# A helical minibinder on the wall of a beta-barrel

The wall of a membrane barrel poses an awkward chemical problem: it offers broad sheets and few deep pockets, with greasy side chains lying close to charged ones. A binder has to cover nonpolar surface while accommodating the polar groups around it.

The target here was an outer membrane beta-barrel protein from Lutimonas, possibly a single domain of it, and the binder was a helical miniprotein of 71 residues. All structures and outcomes below came from computation and remain untested by experiment.

Target sequence: MLLIPVIAAAQLNANISRDAEKKGFMSLAGSYGQVFERDAHFFGFSGEYSRRLNKVPIGIAGSLMWDQETDVKKDKVVSTFTAAITGSYLISERWSVGTGLGKGFMDTDNKDKNYKFTSGDWSTALFFGYLIPLNLKSSLGLSASYEYNISGKETSFSIDLSYGFTM

Starting binder: SKEKVDKAAKELLDAIDEVKEAAKKDAKGEEDGAQELFEAKMKLFFTMVAVFSGDLDDDEFDDLILELLSN

Co-folded model of the target and the binder:
């Protein structure tokens, strides 16, 4: 069974507090990572929308991610869509740490081009992010994600690069 | 106001219920059940974006999250 651990990187943007008319933050990310237990690499793209709570430095986000994994030993390429919910703690205006829960909902074997809607794997993540403000409404983000596929009992690590803007 | 928070919570909970119903169809093996589940999850995501980006003020958003966690 091919398992793809995916949690979209959550980004909290300190710029949200600077734009009183915009309450949330949309980000688009690209990710690259490796499954620790297998000789498998993956890359992915994700979209995330987050909003910070008022009374505590915590952001709540939902995300969608597509990723493609190549398992070199099995000569197999699989794509997955995952939906996730995440919570982040704002350590400072730039640094965040967070966790999330994701579930896959579409898998395909790209060599067969056989797309299947399926109940995919549950996964969880711990991620640590750094925000690079570009202006009052947009930013770049770098993050590292440590993911555990609960269903497949596999661990992965990824690096994520994002562009975000208030929305 | 409490009315805006309750409306927002209802919209999200209704979308979650649609996902649950689609998941039941998929589990029964109904034709197109998996596709309906995919579409329901996409609808839930965009509903979340609409609610989170909407007109709730900061205190109302905190109240929304507390209400959702209570369900």
């Amino acid at each position: 069974m091919l398992l793809i651990p995916v949690i979209a990187a959550a980004q909290l943007n300190a710029n949200i507090s600077r734009d009183a008319e915009k309450k949330g933050f949309m980000s688009l990310a690209g990710s690259y990572g490796q499954v620790f237990e297998r000789d498998a690499h993956f890359f992915g793209f994700s979209g995330e929308y987050s909003r910070r709570l008022n009374k505590v430095p915590i952001g709540i986000a939902g995300s969608l991610m597509w990723d493609q994994e190549t398992d070199v030993k099995k000569d197999k390429v699989v794509s997955t869509f995952t939906a996730a919910i995440t919570g982040s703690y704002l350590i400072s205006e730039r640094w965040s740490v967070g966790t999330g829960l994701g579930k896959g909902f579409m898998d395909t074997d790209n060599k067969d081009k056989n797309y299947k809607f399926t109940s995919g794997d549950w996964s969880t993540a711990l991620f640590f992010g750094y925000l690079i403000p570009l202006n009052l409404k947009s930013s770049l983000g770098l993050s590292a994600s440590y993911e555990y596929n609960i269903s497949g009992k596999e661990t992965s690590f990824s690096i994520d690069l994002s562009y975000g803007f208030t929305m | 106001s409490k009315e805006k928070v309750d409306k927002a919570a209802k919209e999200l909970l209704d979308a979650i219920d649609e996902v649950k119903e689609a998941a039941k169809k998929d589990a029964k093996g109904e034709e197109d059940g998996a596709q309906e589940l995919f579409e329901a999850k996409m609808k839930l995501f965009f509903t979340m974006v609409a609610v989170f980006s909407g007109d709730l003020d900061d205190d109302e958003f905190d109240d929304l999250i507390l209400e959702l966690l209570s369900n």

In the starting model, the binder's helix 2 lay across the strands from target Phe117 to Tyr49, while helix 3 met target Arg51 through Lys55. Each mutant was made from, and compared with, the best design so far, called the working design.

## Helix 1 and the middle of helix 2

According to the model, K28D likely had no effect on binding. Neither Lys28 nor Asp28, on binder helix 1, made lasting contact with the target, which probably explains why reversing the charge mattered so little. Lysine stayed.

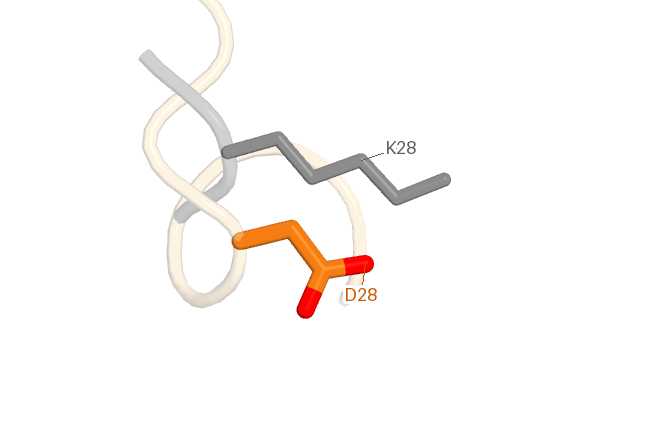
K28D, with no target residue near enough to draw; the close-ups show old side chains in gray, new ones in orange and target residues in blue. Only one of the repeated predictions is pictured each time, with dashes for its possible hydrogen bonds; the text goes by what most predictions agree on, which may be fewer bonds.

For M42I, the prediction was better binding. Met42 on binder helix 2 had rested against target Leu64; isoleucine kept that contact and also reached Phe105. A branched, less flexible hydrocarbon may suit this greasy patch better than methionine. The mutant became the working design.

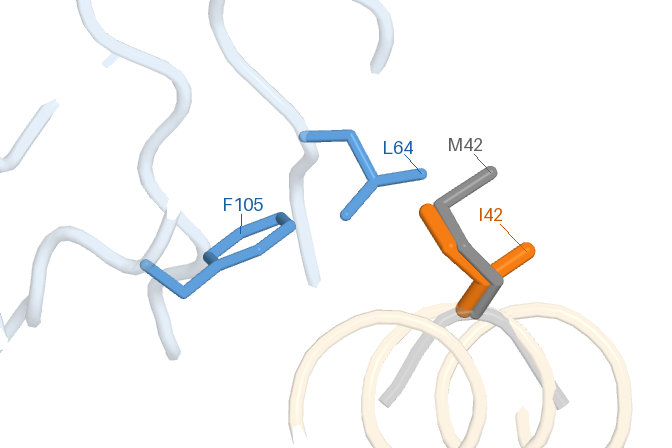
M42I with target Leu64 and Phe105.

Introduced into the working design, D26G preserved predicted binding. Asp26 on binder helix 1 had only grazed target Ser119, so glycine had little to lose. Binder Ile42 also slipped off Leu64, at no evident cost. Aspartate was retained.

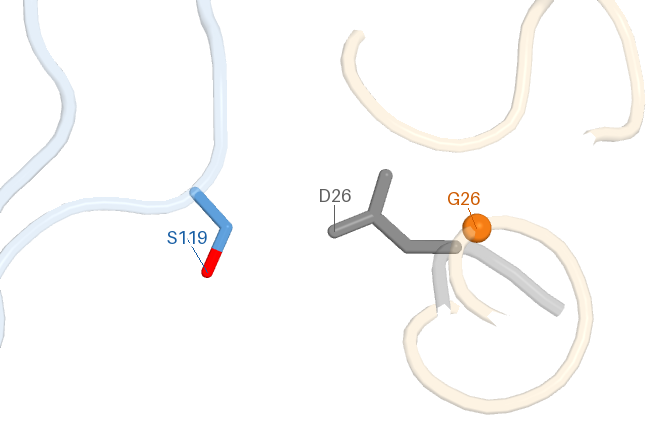
D26G with target Ser119.

The F45M change hurt predicted binding badly. Phe45 on binder helix 2 had covered target Gly62, Ser63 and Leu64, whereas methionine touched only Gly62. Elsewhere, binder Met48 lost Tyr49, Ile65 lost Ile60, and Lys41 left Phe105 and sat near the like charge of target Lys103. Glycine leaves a hollow in a sheet, and a slender, flexible chain may have filled it too poorly to steady the helix. Phe45 stayed.

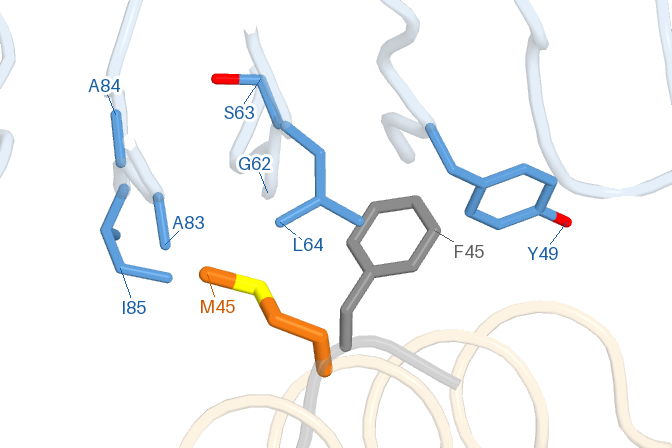
F45M over target Gly62, Ser63, Leu64 and neighboring strand residues.

The model suggested that L44F enhanced binding. Leu44 on binder helix 2 had no persistent partner, but the larger ring reached target Ile85. Binder Lys41 gained packing and a backbone hydrogen bond with Phe81, and Phe45 picked up Gly47, although Ile42 lost Leu64. The benefit could have come from added nonpolar coverage or from this resettling. Phe44 joined Ile42 in the working design.

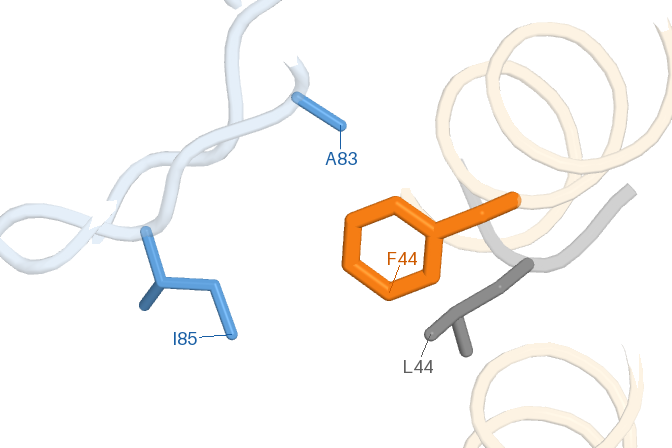
L44F with target Ala83 and Ile85.

## The region around target Tyr49 and Arg51

For F61V, the computed verdict was far worse. Phe61 on binder helix 3 had lain along target Arg51, Arg52 and Leu53; with valine, the model could not place the binder reliably. Arginine has a hydrocarbon stem that a broad ring can pack against, and valine was probably too short to span this stretch. The mutation was dropped.

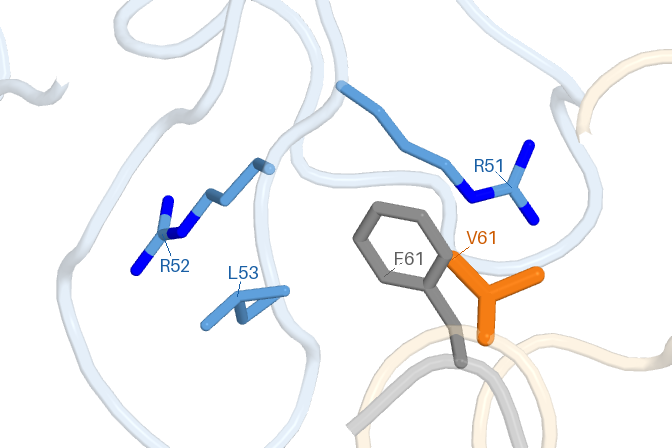
F61V with target Arg51, Arg52 and Leu53.

Built into the working design, S53I greatly weakened predicted binding. Ser53, near the end of binder helix 2, had sat against target Tyr49, and the mutant had no trustworthy docked structure. A bulky branched residue may not fit where the helix passes so close to the ring. Serine was kept.

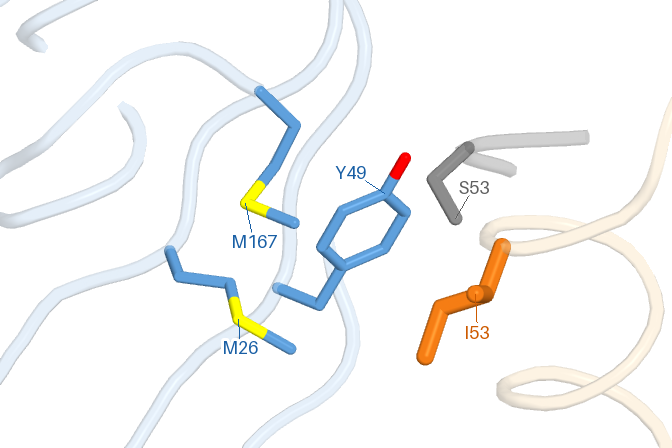
S53I with target Met26, Tyr49 and Met167.

The F61Q change was predicted to hurt binding severely. The binder's position again became uncertain, so nothing could be seen to replace the ring's packing on target Arg51 through Leu53. Glutamine is longer than valine and can hydrogen bond, but it presumably lacked the necessary nonpolar surface. Phe61 remained.

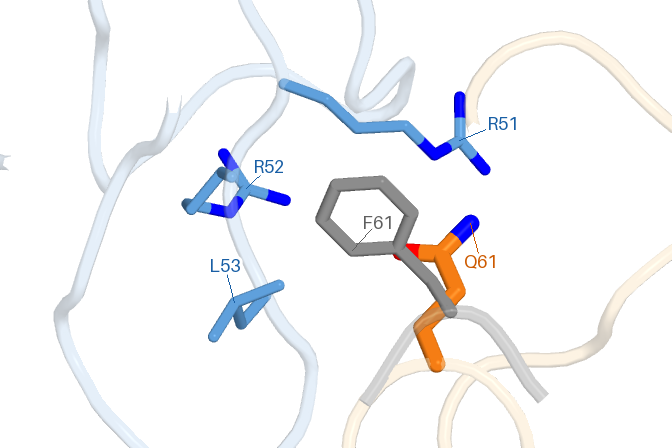
F61Q with target Arg51, Arg52 and Leu53.

Going by the model, F52Y likely diminished binding sharply. Phe52 on binder helix 2 had nestled among target Tyr49, Arg51 and Ile60, with its backbone hydrogen bonded to Arg51. Tyrosine gave no convincing complex. Its added hydroxyl may have been crowded, or buried without a partner, and the mutant was set aside.

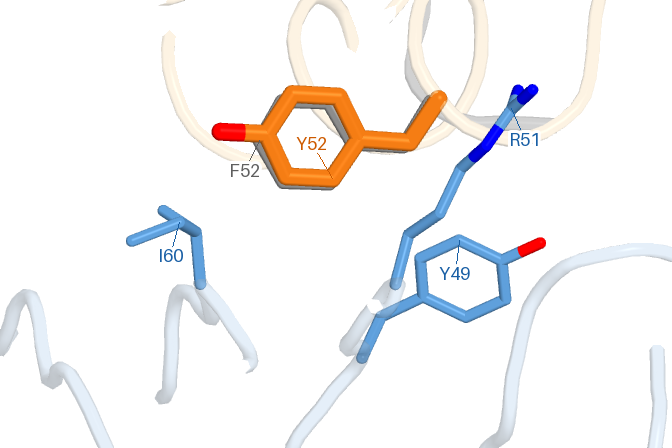
F52Y with target Tyr49, Arg51 and Ile60.

## The region around target Lys103 and Phe117

For A27F, the forecast was much worse binding. Ala27 on binder helix 1 had packed against target Ser119, while phenylalanine found no stable contact. The ring may have been too large for that close approach, though the contacts alone did not explain so great a loss. Alanine stayed.

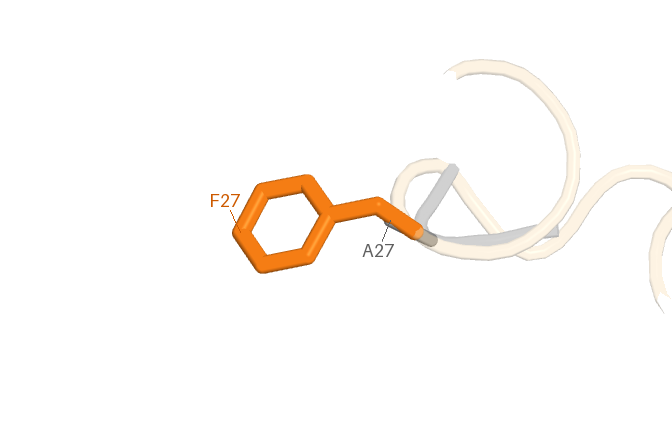
A27F, with the old binder overlaid on the new pose and no target residue near enough to draw.

Placed in the working design, K41L tightened predicted binding. Lys41 on binder helix 2 had touched target Phe81, Ala83 and Phe105 and hydrogen bonded to the Phe81 backbone. Leucine gave up Phe81, kept Ala83 and Phe105, and packed against Lys103. Meanwhile, binder Asp26 gained a salt bridge to Lys103 and a hydrogen bond to Ser119, and Ala34 met Ser119; Phe45 lost Gly47 and Glu48, and Ile65 lost Ile60.

Removing a positive charge from a largely nonpolar patch beside a target lysine plausibly outweighed these losses. Leu41 was carried forward with Ile42 and Phe44.

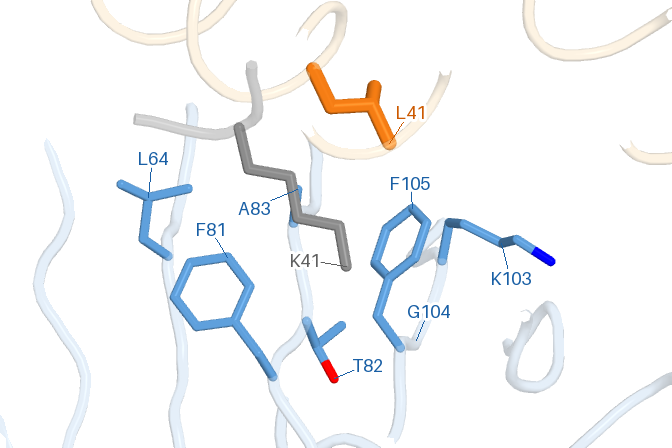
K41L amid target Phe81, Ala83, Lys103, Phe105 and their neighbors.

The I42L change was neutral for modelled binding. Binder Ile42 now touched target Leu64 and Phe81, and leucine kept only Leu64. Either branched side chain apparently served, so isoleucine stayed.

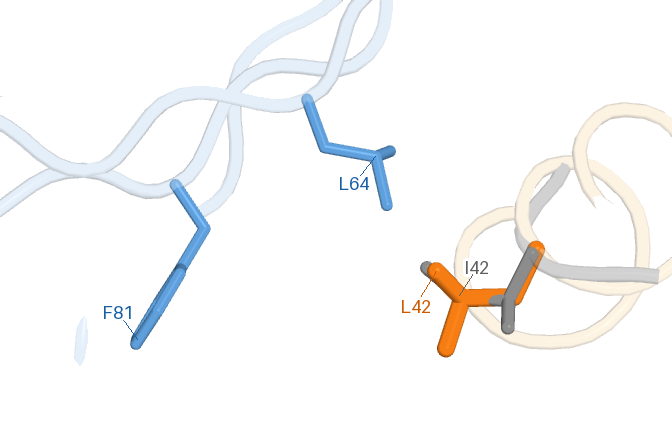
I42L with target Leu64 and Phe81.

In the model's estimate, Q35N left binding about the same. Gln35 on binder helix 2 had brushed target Lys116 and Phe117; asparagine hydrogen bonded to their backbones and packed against Tyr115. Such bonds may gain little where they merely replace bonds to water. The mutation was not adopted.

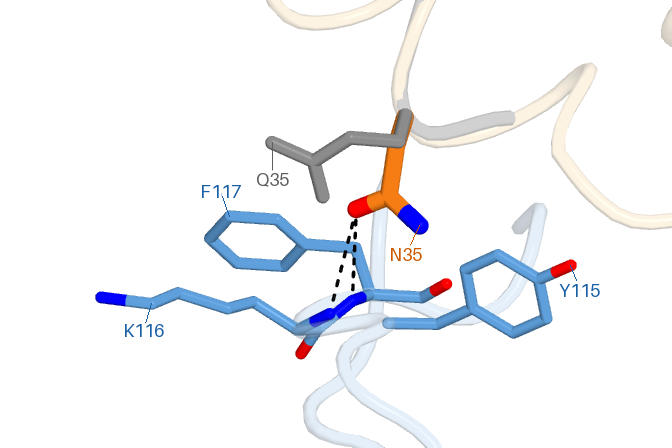
Q35N with target Tyr115, Lys116 and Phe117.

## From target Arg51 across to Leu64

For F61I, the prediction was worse binding. Isoleucine on binder helix 3 held target Arg51 but lost Arg52 and Leu53, and binder Leu56 lost its backbone hydrogen bond to Arg51. Other contacts shifted, with binder Ile65 gaining Ile60, but did not compensate. The penalty was milder than with valine or glutamine, consistent with a need for broad nonpolar surface. Phenylalanine was retained.

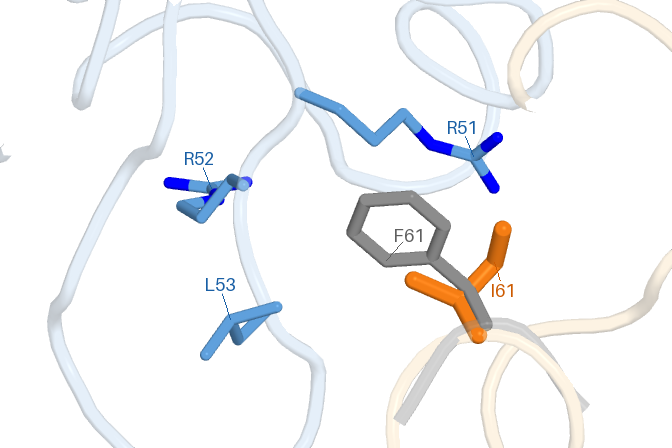
F61I with target Arg51, Arg52 and Leu53.

Added to the working design, M48I maintained predicted binding. Met48 on binder helix 2 had lain on target Tyr49, Ala61 and Gly62, whereas isoleucine only skimmed Gly62. The contacts did not explain why this loss cost so little. Methionine stayed.

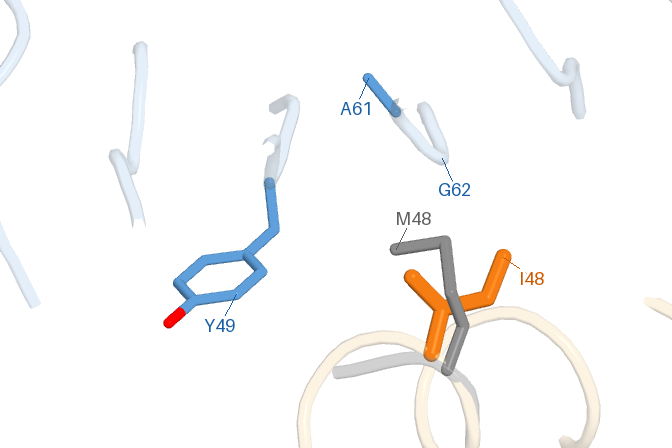
M48I with target Tyr49, Ala61 and Gly62.

The F45I change was neutral in the prediction. Isoleucine lost target Ser63 but still bridged Gly62 and Leu64. Binder Met48 traded Tyr49 for Ile60, which Ile65 also reached. An aromatic ring was thus dispensable here, and methionine's deficit may have lain in losing Leu64, although it was tried in an earlier background. The working design was unchanged.

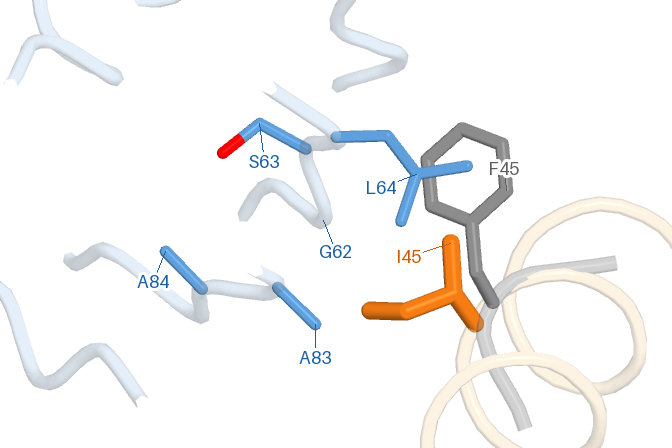
F45I with target Gly62, Ser63, Leu64, Ala83 and Ala84.

## The interface as a whole

The best design carried K41L/M42I/L44F. It was predicted to bind far better than the start, with a confidently modelled interface. Phe44 showed no steady target contact in that final model, so the basis of its benefit remained uncertain.

Final binder: SKEKVDKAAKELLDAIDEVKEAAKKDAKGEEDGAQELFEALIKFFFTMVAVFSGDLDDDEFDDLILELLSN

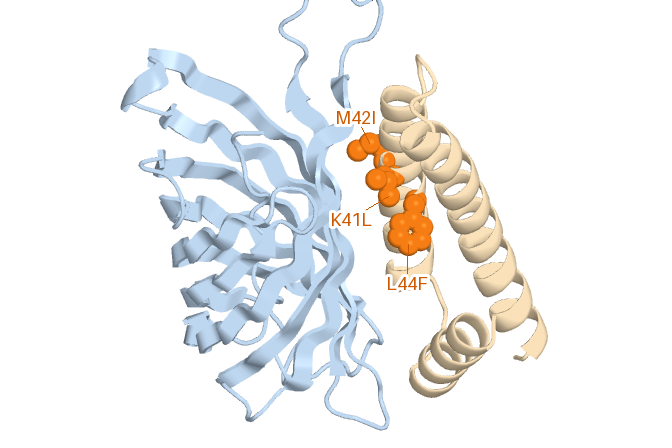
The final complex, with the target in pale blue, the binder in pale orange and side chains that differ from the start as orange spheres.

The predictions favored a continuous nonpolar face on binder helix 2: leucine at 41 beside target Lys103 and Phe105, isoleucine or leucine at 42 against Leu64, phenylalanine at 44, and phenylalanine or isoleucine at 45 spanning Gly62 and Leu64. Around target Tyr49 and Arg51 they were stricter, favoring phenylalanine at binder positions 52 and 61 and a small serine at 53. Binder Asp58 and Asp26 formed modelled salt bridges to Arg51 and Lys103, though neither bridge was tested directly.

They disfavored lysine at binder position 41, methionine at 42 or 45, bulk at 27 or 53, a hydroxyl on the ring at 52, and smaller or polar replacements at 61. The substitutions tried at 28, 35 and 48 made little predicted difference.